A tryptophan on a strand of the DUF4304 domain-containing protein from Plastoroseomonas hellenica marked the site addressed by this nanobody. All structures and binding changes were computed, and none was measured in the laboratory.

Target sequence: MSVLDRTIAHGFALRMASLGFARHHHRWNRRKGLRVQAVDLQLSSHNTHLGGRLTVNLGVGLRLRTGGWMRAEDCDGWVRIGLLCPDRQDRWYGYDPRDADSVAAALAAALGDIEAHALPWLDSWRAVDTGSAIPRLLLRLVGLRSRKPITDGFRHRR

Starting nanobody, numbered sequentially along its chain: EVQLVESGGGLVQAGGSLRLSCAASGSTLSKASVGWYRQAPGKQRVVVASILGRILIYYSNSVKGRFTISRDNAKNTVYLQMNSLKPEDTAVYYCWLQKPYSDAYWGQGTQVTVSS

The predicted pose of the binder on its target:
């Protein structure tokens, strides 16, 4: 078990569980009625044994069936955590894979951003800033009943 | 290799319109989060409009009702229709694409200048 995996188990995973998330590898799902909320840790493809970074992917969508695991990227909407933070910049949490304290600090920073910025977005369903998430959900439901894709963006027609 | 090429920037008078295009190569736009950021002189790059995953669209408050983002998956192109332009919309506009489990990709930027 890597330093990262041990460090996840001793803090991050315990907090996510206390928030009601179930875990599968580096992915967490929480159900809220018909909705699913996904929080996935993503390791950089450029990580080495000498340097690492991770980020967080968020997903939200309708859960039409029980069971199965929803990956953030398969949800109706998904976003990387940096867009939910005040600076709205892609955000990565760097660590030294050999240094458990640095790994713990990276995970704590990610958890802080999850609690401050991601959970409110996930809970609102309308985390997209406009209040348009409800109209977009309705248009998605209409699109699921229609065989023609919606073209030219919803607001551009006419 | 993913590449994003912006076009459609330029000089326009206040109240005018521009349409920005971003052609992607090396990746499909389907299921990606795509959008536009802008950077005014001396400021940080900030989001203008995004299509988040399949269906969710975000607009910053400063552009709602004036700007429209759209995506044409068949042409692998994302658009930003910019109407009722104001001098404060002057910035370099960057196309942005993010696939699950990858780094973000950025275009080179296109200048938009709105004169009074």
């Amino acid at each position: 078990m890597s330093v990262l995996d041990r460090t996840i188990a001793h803090g991050f995973a315990l907090r996510m569980a206390s928030l009601g998330f179930a875990r599968h590898h580096h992915r967490w799902n929480r159900r809220k009625g018909l909705r699913v909320q996904a929080v996935d840790l993503q390791l950089s493809s450029h990580n080495t044994h000498l340097g690492g970074r991770l980020t967080v992917n968020l997903g939200v969508g309708l859960r039409l069936r029980t069971g199965g695991w929803m990956r953030a990227e398969d949800c109706d909407g998904w976003v990387r955590i940096g867009l939910l933070c005040p600076d709205r910049q892609d955000r990565w949490y760097g660590y030294d894979p050999r240094d458990a304290d640095s790994v713990a600090a990276a995970l704590a920073a990610a958890l802080g951003d999850i609690e401050a910025h991601a959970l409110p977005w996930l809970d609102s369903w309308r985390a997209v800033d406009t209040g348009s998430a409800i109209p977009r959900l309705l248009l998605r439901l209409v699109g699921l009943r229609s065989r023609k894709p919606i073209t030219d963006g919803f607001r551009h027609r006419r | 290799e993913v590449q994003l090429v912006e076009s459609g920037g330029g000089l326009v008078q206040a109240g005018g319109s521009l349409r920005l295009s971003c052609a992607a190569s090396g990746s499909t736009l389907s299921k990606a989060s795509v959008g536009w950021y802008r950077q005014a002189p001396g400021k940080q790059r900030v989001v203008v409009a995004s299509i988040l995953g399949r269906i969710l669209i975000y607009y910053s408050n400063s552009v709602k009702g004036r700007f429209t983002i759209s995506r044409d998956n068949a042409k692998n192109t994302v658009y930003l229709q910019m109407n009722s332009l104001k001098p404060e919309d002057t910035a370099v506009y960057y196309c942005w694409l993010q696939k699950p489990y990858s780094d973000a990709y950025w275009g080179q930027g296109t200048q938009v200048t709105v004169s009074s």

That tryptophan, target W78, initially met binder K31 and S33 in CDR1, and Q98 and P100 in CDR3. Each variant was built from, and compared with, the best design so far, called the reference.

## Variant 1: L56F

Carrying L56F, the nanobody was predicted to bind like the reference. In CDR2, leucine had rested on target G77. Phenylalanine also reached target V60, W121 and W125, but the pose shifted and framework V47 left target L83. Leucine was retained.

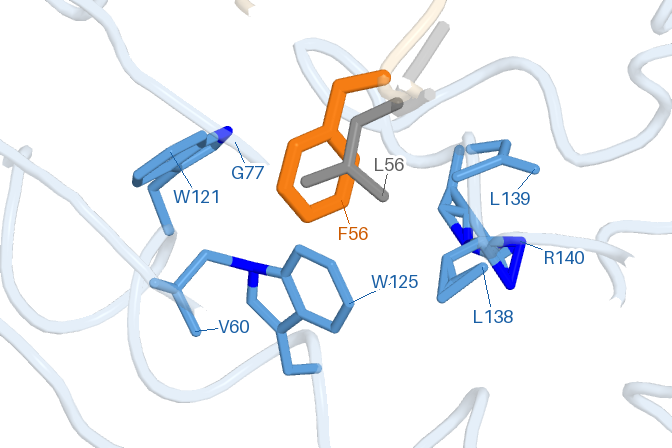
L56F near target V60, G77, W121 and W125, with the old side chain gray, the new one orange and target residues blue. Only one of the repeated predictions is pictured each time, with dashes for its possible hydrogen bonds; the discussion ignores those that don't recur across predictions.

## Variant 2: Y58I

Grafting Y58I onto the reference loosened its predicted grip. The CDR2 tyrosine had lain against target R88, a contact that the shorter, branched isoleucine may have failed to replace. No reliable pose emerged to check this.

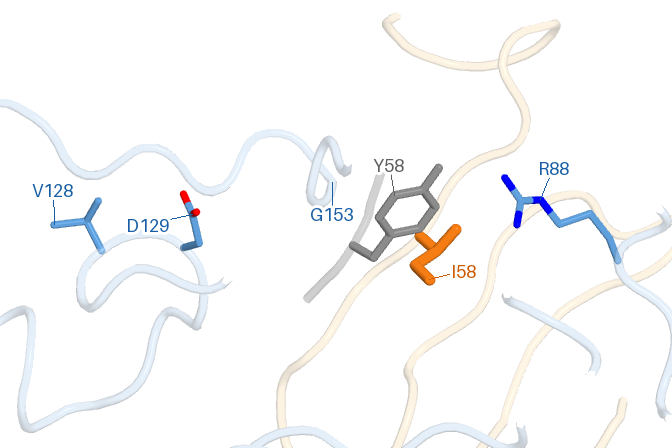
Y58I with target R88, V128, D129 and G153.

## Variant 3: L52Y/Y58Q

The L52Y/Y58Q variant's predicted affinity rose above that of the reference. The pose shifted, and CDR2 position 52 kept target V79 while exchanging L83 for W121 and W125, plausible partners for an aromatic ring. Position 58 gave up target R88 and only grazed W121. Neither mutation could be credited alone, and both entered the reference.

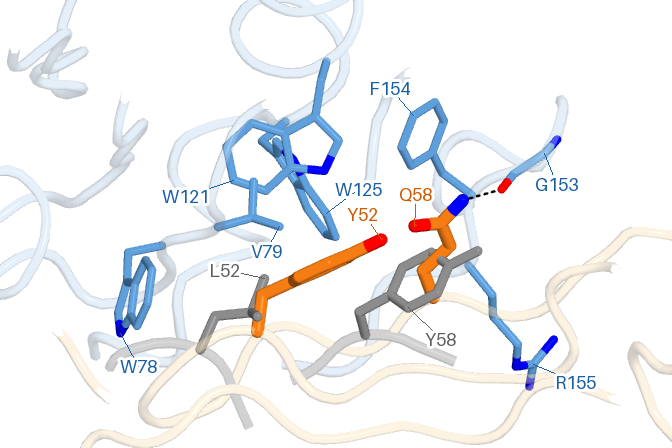
L52Y/Y58Q with target V79, W121 and W125.

## Variant 4: S33L/Y59H

With S33L/Y59H, predicted binding deteriorated sharply, and the complex could not be modelled with confidence. Binder S33 had hydrogen-bonded to the backbone of target W78, which a leucine side chain cannot do. CDR2 Y59 had lacked a steady contact, making S33L the likelier, though unproven, cause.

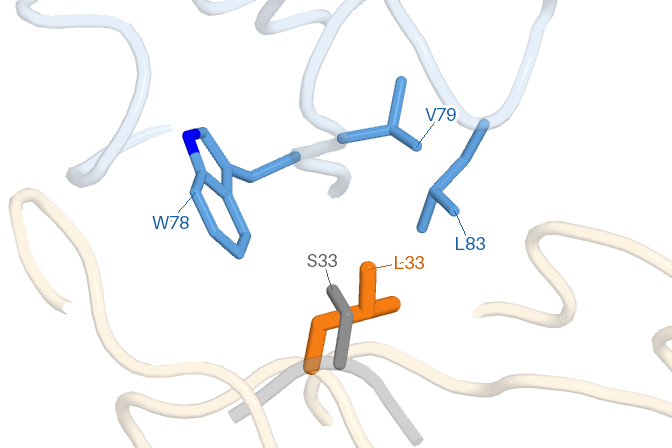
S33L with target W78, V79 and L83.

## Variant 5: G53N

The binding prediction for G53N was a large loss. This CDR2 glycine had skimmed target D76, G77 and W78. The variant had no dependable pose, but a side chain may have crowded the strand or strained the binder's loop.

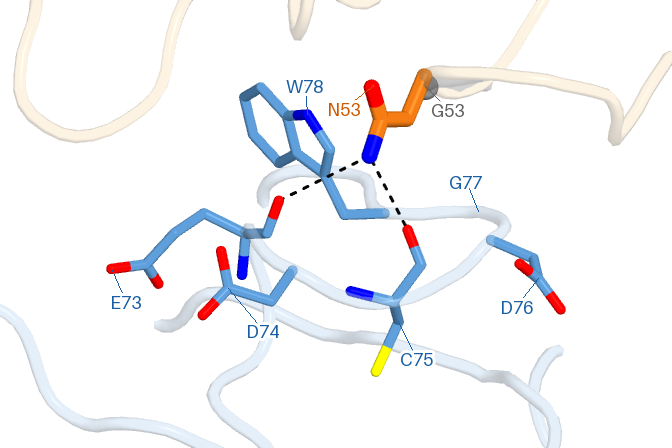
G53N with target D76, G77 and W78.

## Variant 6: Q58F

Carrying Q58F, the nanobody was predicted to bind worse than the reference. Glutamine had brushed target W121, whereas phenylalanine settled against target G153 and F154. Binder Y52 and I55 lost their respective contacts with target W125 and T130, suggesting that the ring disturbed its neighbors.

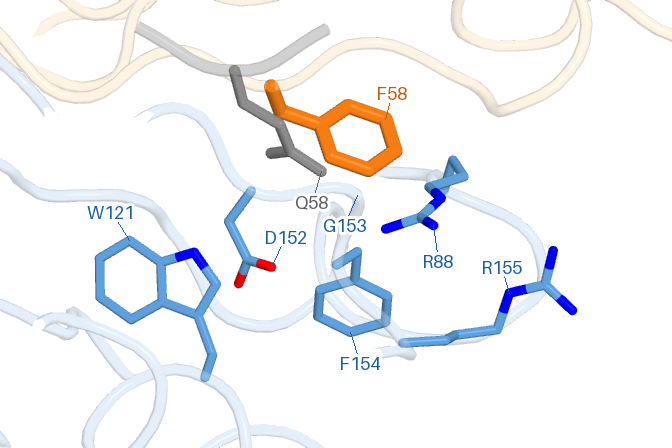
Q58F with target W121, G153 and F154.

## Variant 7: Y52E

Grafting Y52E onto the reference greatly loosened its computed grip and left the pose uncertain. Tyrosine had covered target V79, W121 and W125. That hydrophobic patch probably offered a carboxylate little compensation for shedding its water.

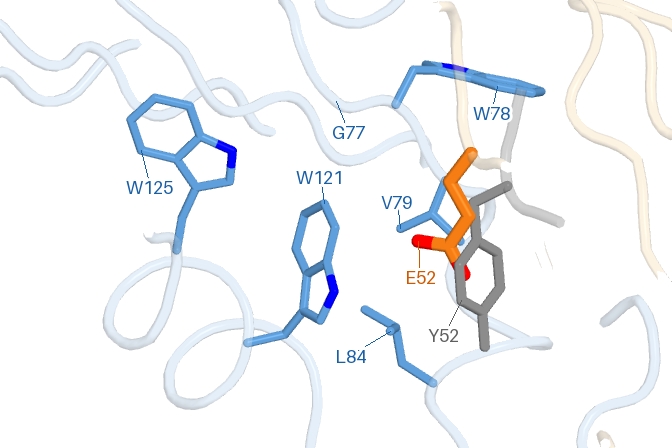
Y52E with target V79, W121 and W125.

## Variant 8: L56W

The L56W variant's predicted affinity sank far below that of the reference, with no trustworthy pose. Leucine now lay against target G77 and W125. Phenylalanine had been tolerated in the starting design, but tryptophan was perhaps too large, especially with binder Y52 sharing the patch.

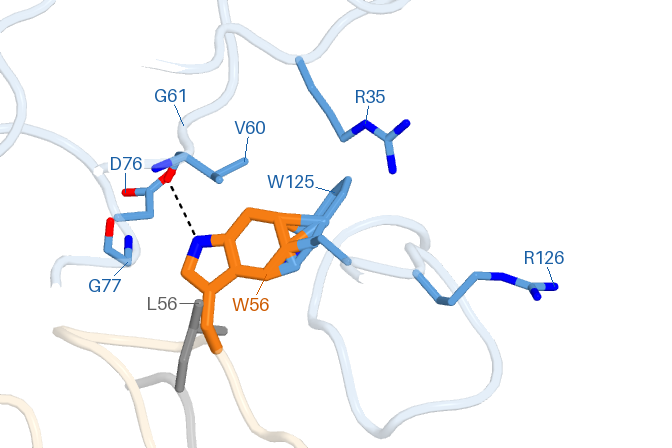
L56W with target V60, G77 and W125.

## Variant 9: S102Q

With S102Q, predicted binding held steady. Either residue at this CDR3 position hydrogen-bonded through its backbone to target R80. Neighboring binder Y101 gained hydrogen bonds to target D40 and Q42 without evident benefit, and serine stayed.

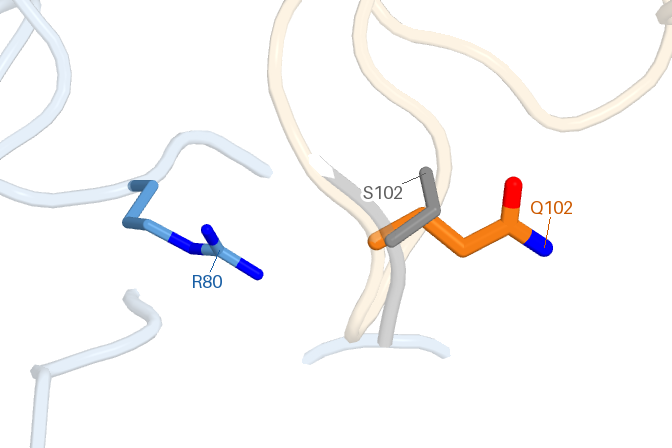
S102Q with target R80.

## Variant 10: S102R

The binding prediction for S102R was a gain, and arginine was carried forward. It made the same backbone hydrogen bond to target R80 as serine, so the contacts did not explain the improvement.

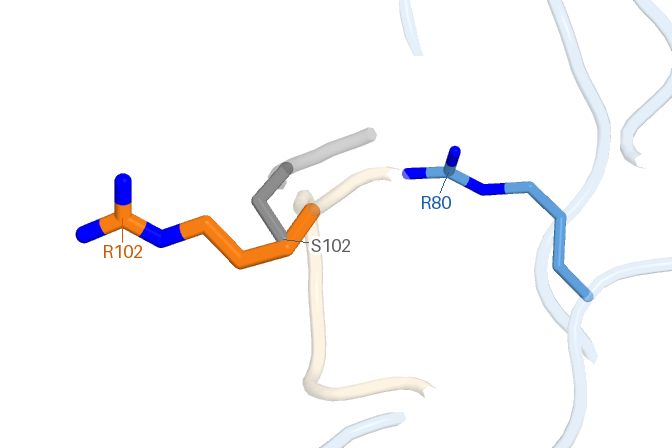
S102R with target R80.

## Variant 11: Y101G/D103Y

Carrying Y101G/D103Y, the nanobody was expected to bind like the reference. In CDR3, glycine surrendered the tyrosine's packing against target Q42 and E73. D103Y removed a negative charge near target D90 and added a hydrogen bond to target R53. A loss and a gain may have cancelled, and neither mutation was kept.

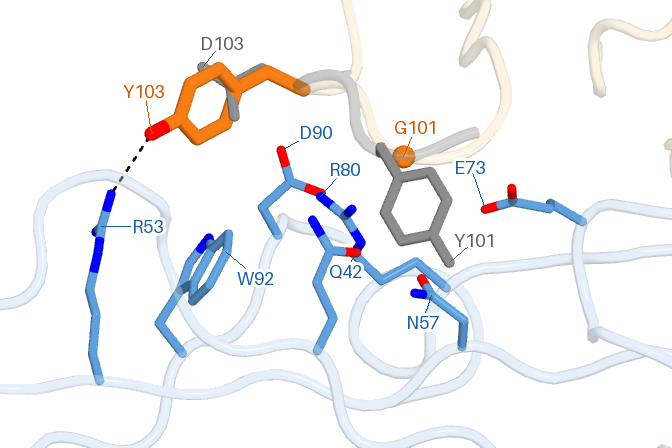
Y101G/D103Y with target Q42, R53, E73 and D90.

## Variant 12: Y101N

Grafting Y101N onto the reference greatly improved its predicted grip. Asparagine preserved the packing against target Q42 and E73, while hydrogen-bonding to target N57 and E73 through its side chain and to Q42 and R80 through its backbone. Binder Q98 and D103 also gained hydrogen bonds, to target R80 and W92 respectively. A compact amide, both donor and acceptor, apparently suited this polar surface, and the variant became the reference.

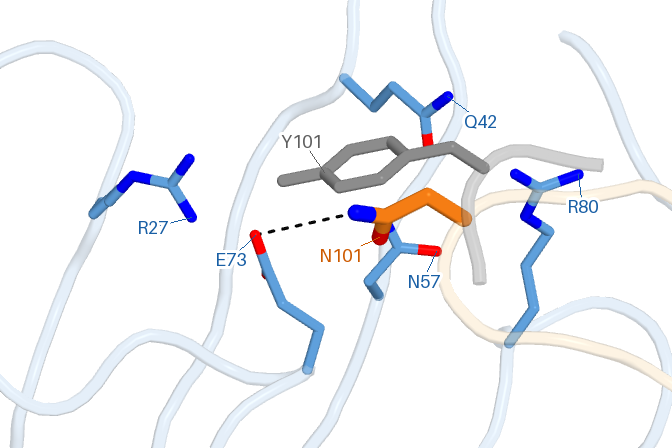
Y101N with target Q42, N57, E73 and R80.

## Variant 13: I55G

The I55G variant's computed affinity exceeded that of the reference, and the mutation was kept. The CDR2 isoleucine had leaned on target T130, whereas glycine scarcely reached target D76. Elsewhere, binder Q98 gained packing against target R80, and binder N101 lost its packing against target Q42. Glycine's flexibility may have helped the nanobody settle, but the contacts gave no clear explanation.

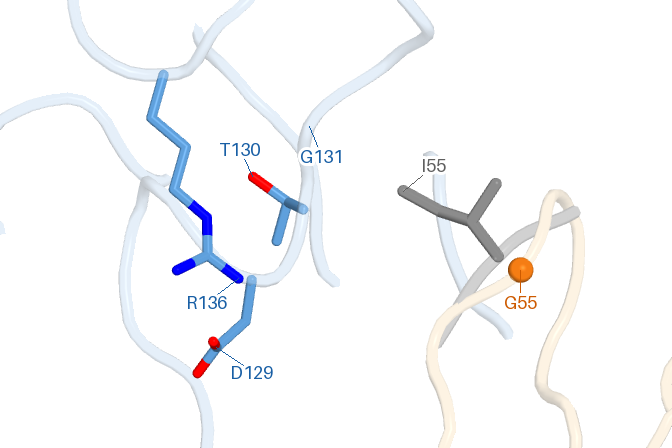
I55G with target D129, T130 and G131.

## Variant 14: Y52N

With Y52N, predicted binding deteriorated severely, and no convincing pose remained. Tyrosine had spanned target G77, V79, W121 and W125. Since neutral asparagine fared badly, as glutamate had, loss of the large ring was a likelier common cause than charge.

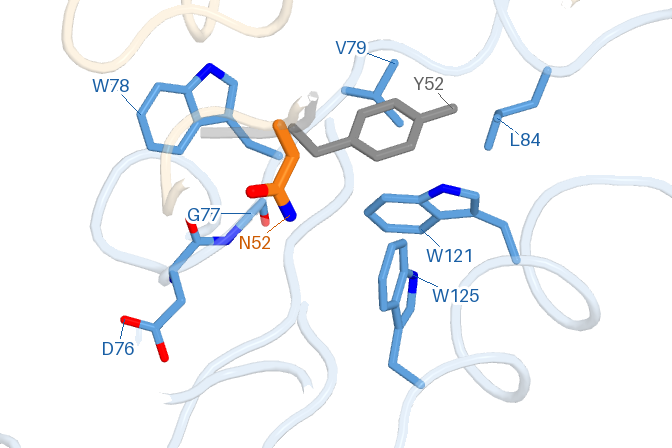
Y52N laid onto the earlier design's pose, with target G77, V79, W121 and W125.

## Variant 15: R102Y

The binding prediction for R102Y was no change, and arginine stayed. The backbone hydrogen bond to target R80 persisted, and binder N101 regained packing against target Q42. Because tyrosine served about as well, positive charge seemed unnecessary here.

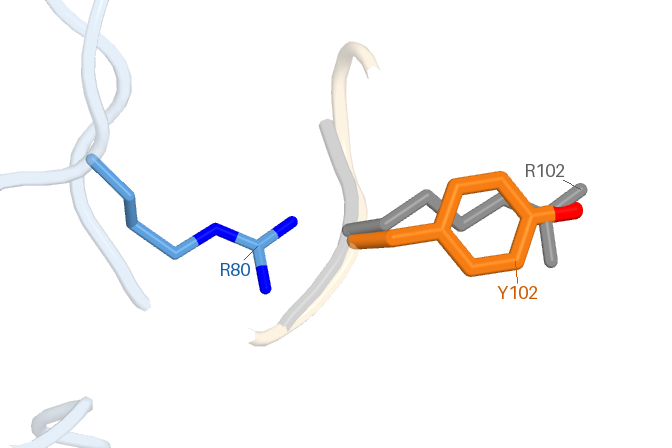
R102Y with target R80.

## Variant 16: K99R

Carrying K99R, the nanobody was predicted to match the reference in binding. Both cationic residues made only glancing contact from CDR3 with target W78, so the exchange presumably altered little. Lysine was retained.

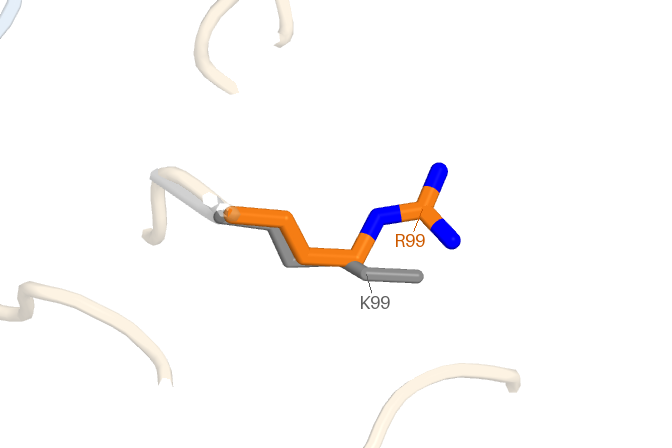
K99R, with no target residue close enough to be drawn.

## Variant 17: G53Q

Grafting G53Q onto the reference drastically loosened its modelled grip. Where glycine had hardly touched, glutamine hydrogen-bonded to the backbone of target C75 and W78 and pressed against G77 and W78. Other contacts also formed, but binder L56 lost target T130, and binder Q98 lost its hydrogen bond and packing with target R80. As with asparagine, accommodating a side chain here may have compromised the wider fit.

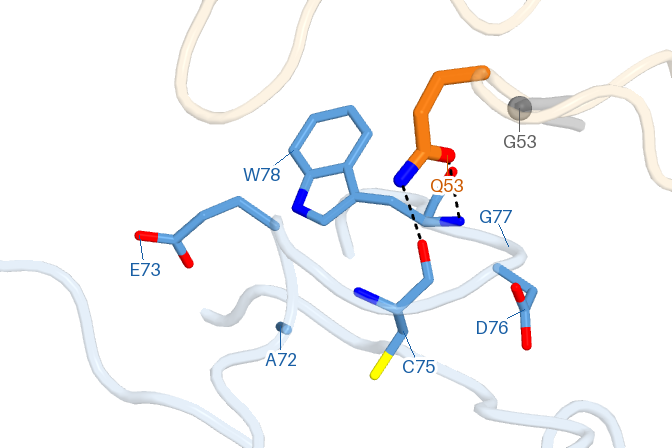
G53Q with target C75, G77 and W78.

## Variant 18: N101D/D103E

The N101D/D103E variant's expected affinity fell below that of the reference. Position 101 lost its hydrogen bonds, plausibly because aspartate lacks the amide donor and would repel target E73. Position 103 traded a salt bridge with target R80 and a hydrogen bond to W92 for a salt bridge with target R53. Binder R54 also lost its salt bridge to target D76. The two mutations' effects could not be separated.

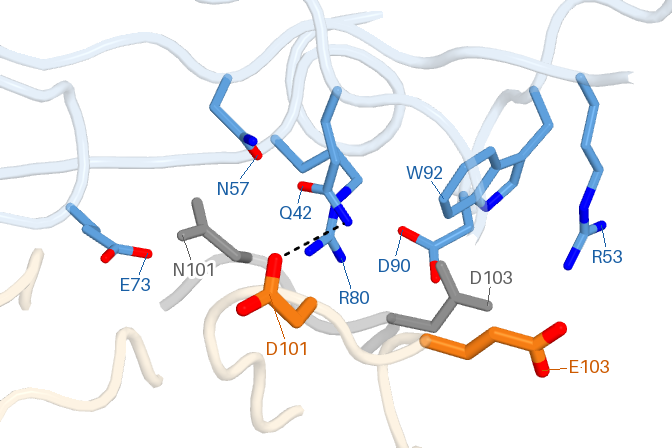
N101D/D103E with target R53, E73, R80 and W92.

## The resulting design

The best design was variant 13, which carried L52Y/I55G/Y58Q/Y101N/S102R and was predicted to bind far better than the starting nanobody, through a confidently modelled interface.

Final sequence: EVQLVESGGGLVQAGGSLRLSCAASGSTLSKASVGWYRQAPGKQRVVVASIYGRGLIQYSNSVKGRFTISRDNAKNTVYLQMNSLKPEDTAVYYCWLQKPNRDAYWGQGTQVTVSS

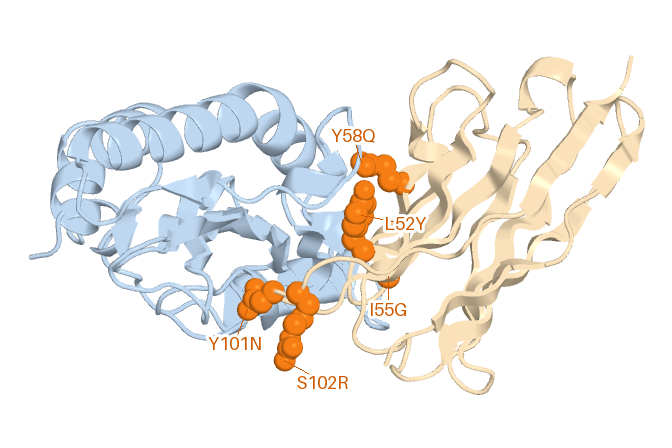
The final complex, with the target pale blue, the binder pale orange and side chains that differ from the start as orange spheres.

In CDR2, the predictions favored tyrosine at 52 and a moderately sized hydrophobic residue, leucine, at 56, together covering target G77, V79, W121 and W125. They preferred glycine at 53 and 55, and glutamine over phenylalanine at 58, where the amide ultimately hydrogen-bonded to target S124. Binder S33 held the backbone of target W78, and binder R54 paired with target D76.

In CDR3, the predictions favored a small neutral amide at 101, facing target N57 and E73. Binder Q98 and D103 extended this polar network around target R80, while position 102 bonded through its backbone and did similarly well with arginine or tyrosine. The predictions argued against smaller polar residues at 52, amide side chains at 53, tryptophan at 56 and purely hydrophobic residues at 58. Less certainly, because the mutations came in pairs, they also disfavored leucine at 33 and an acid at 101.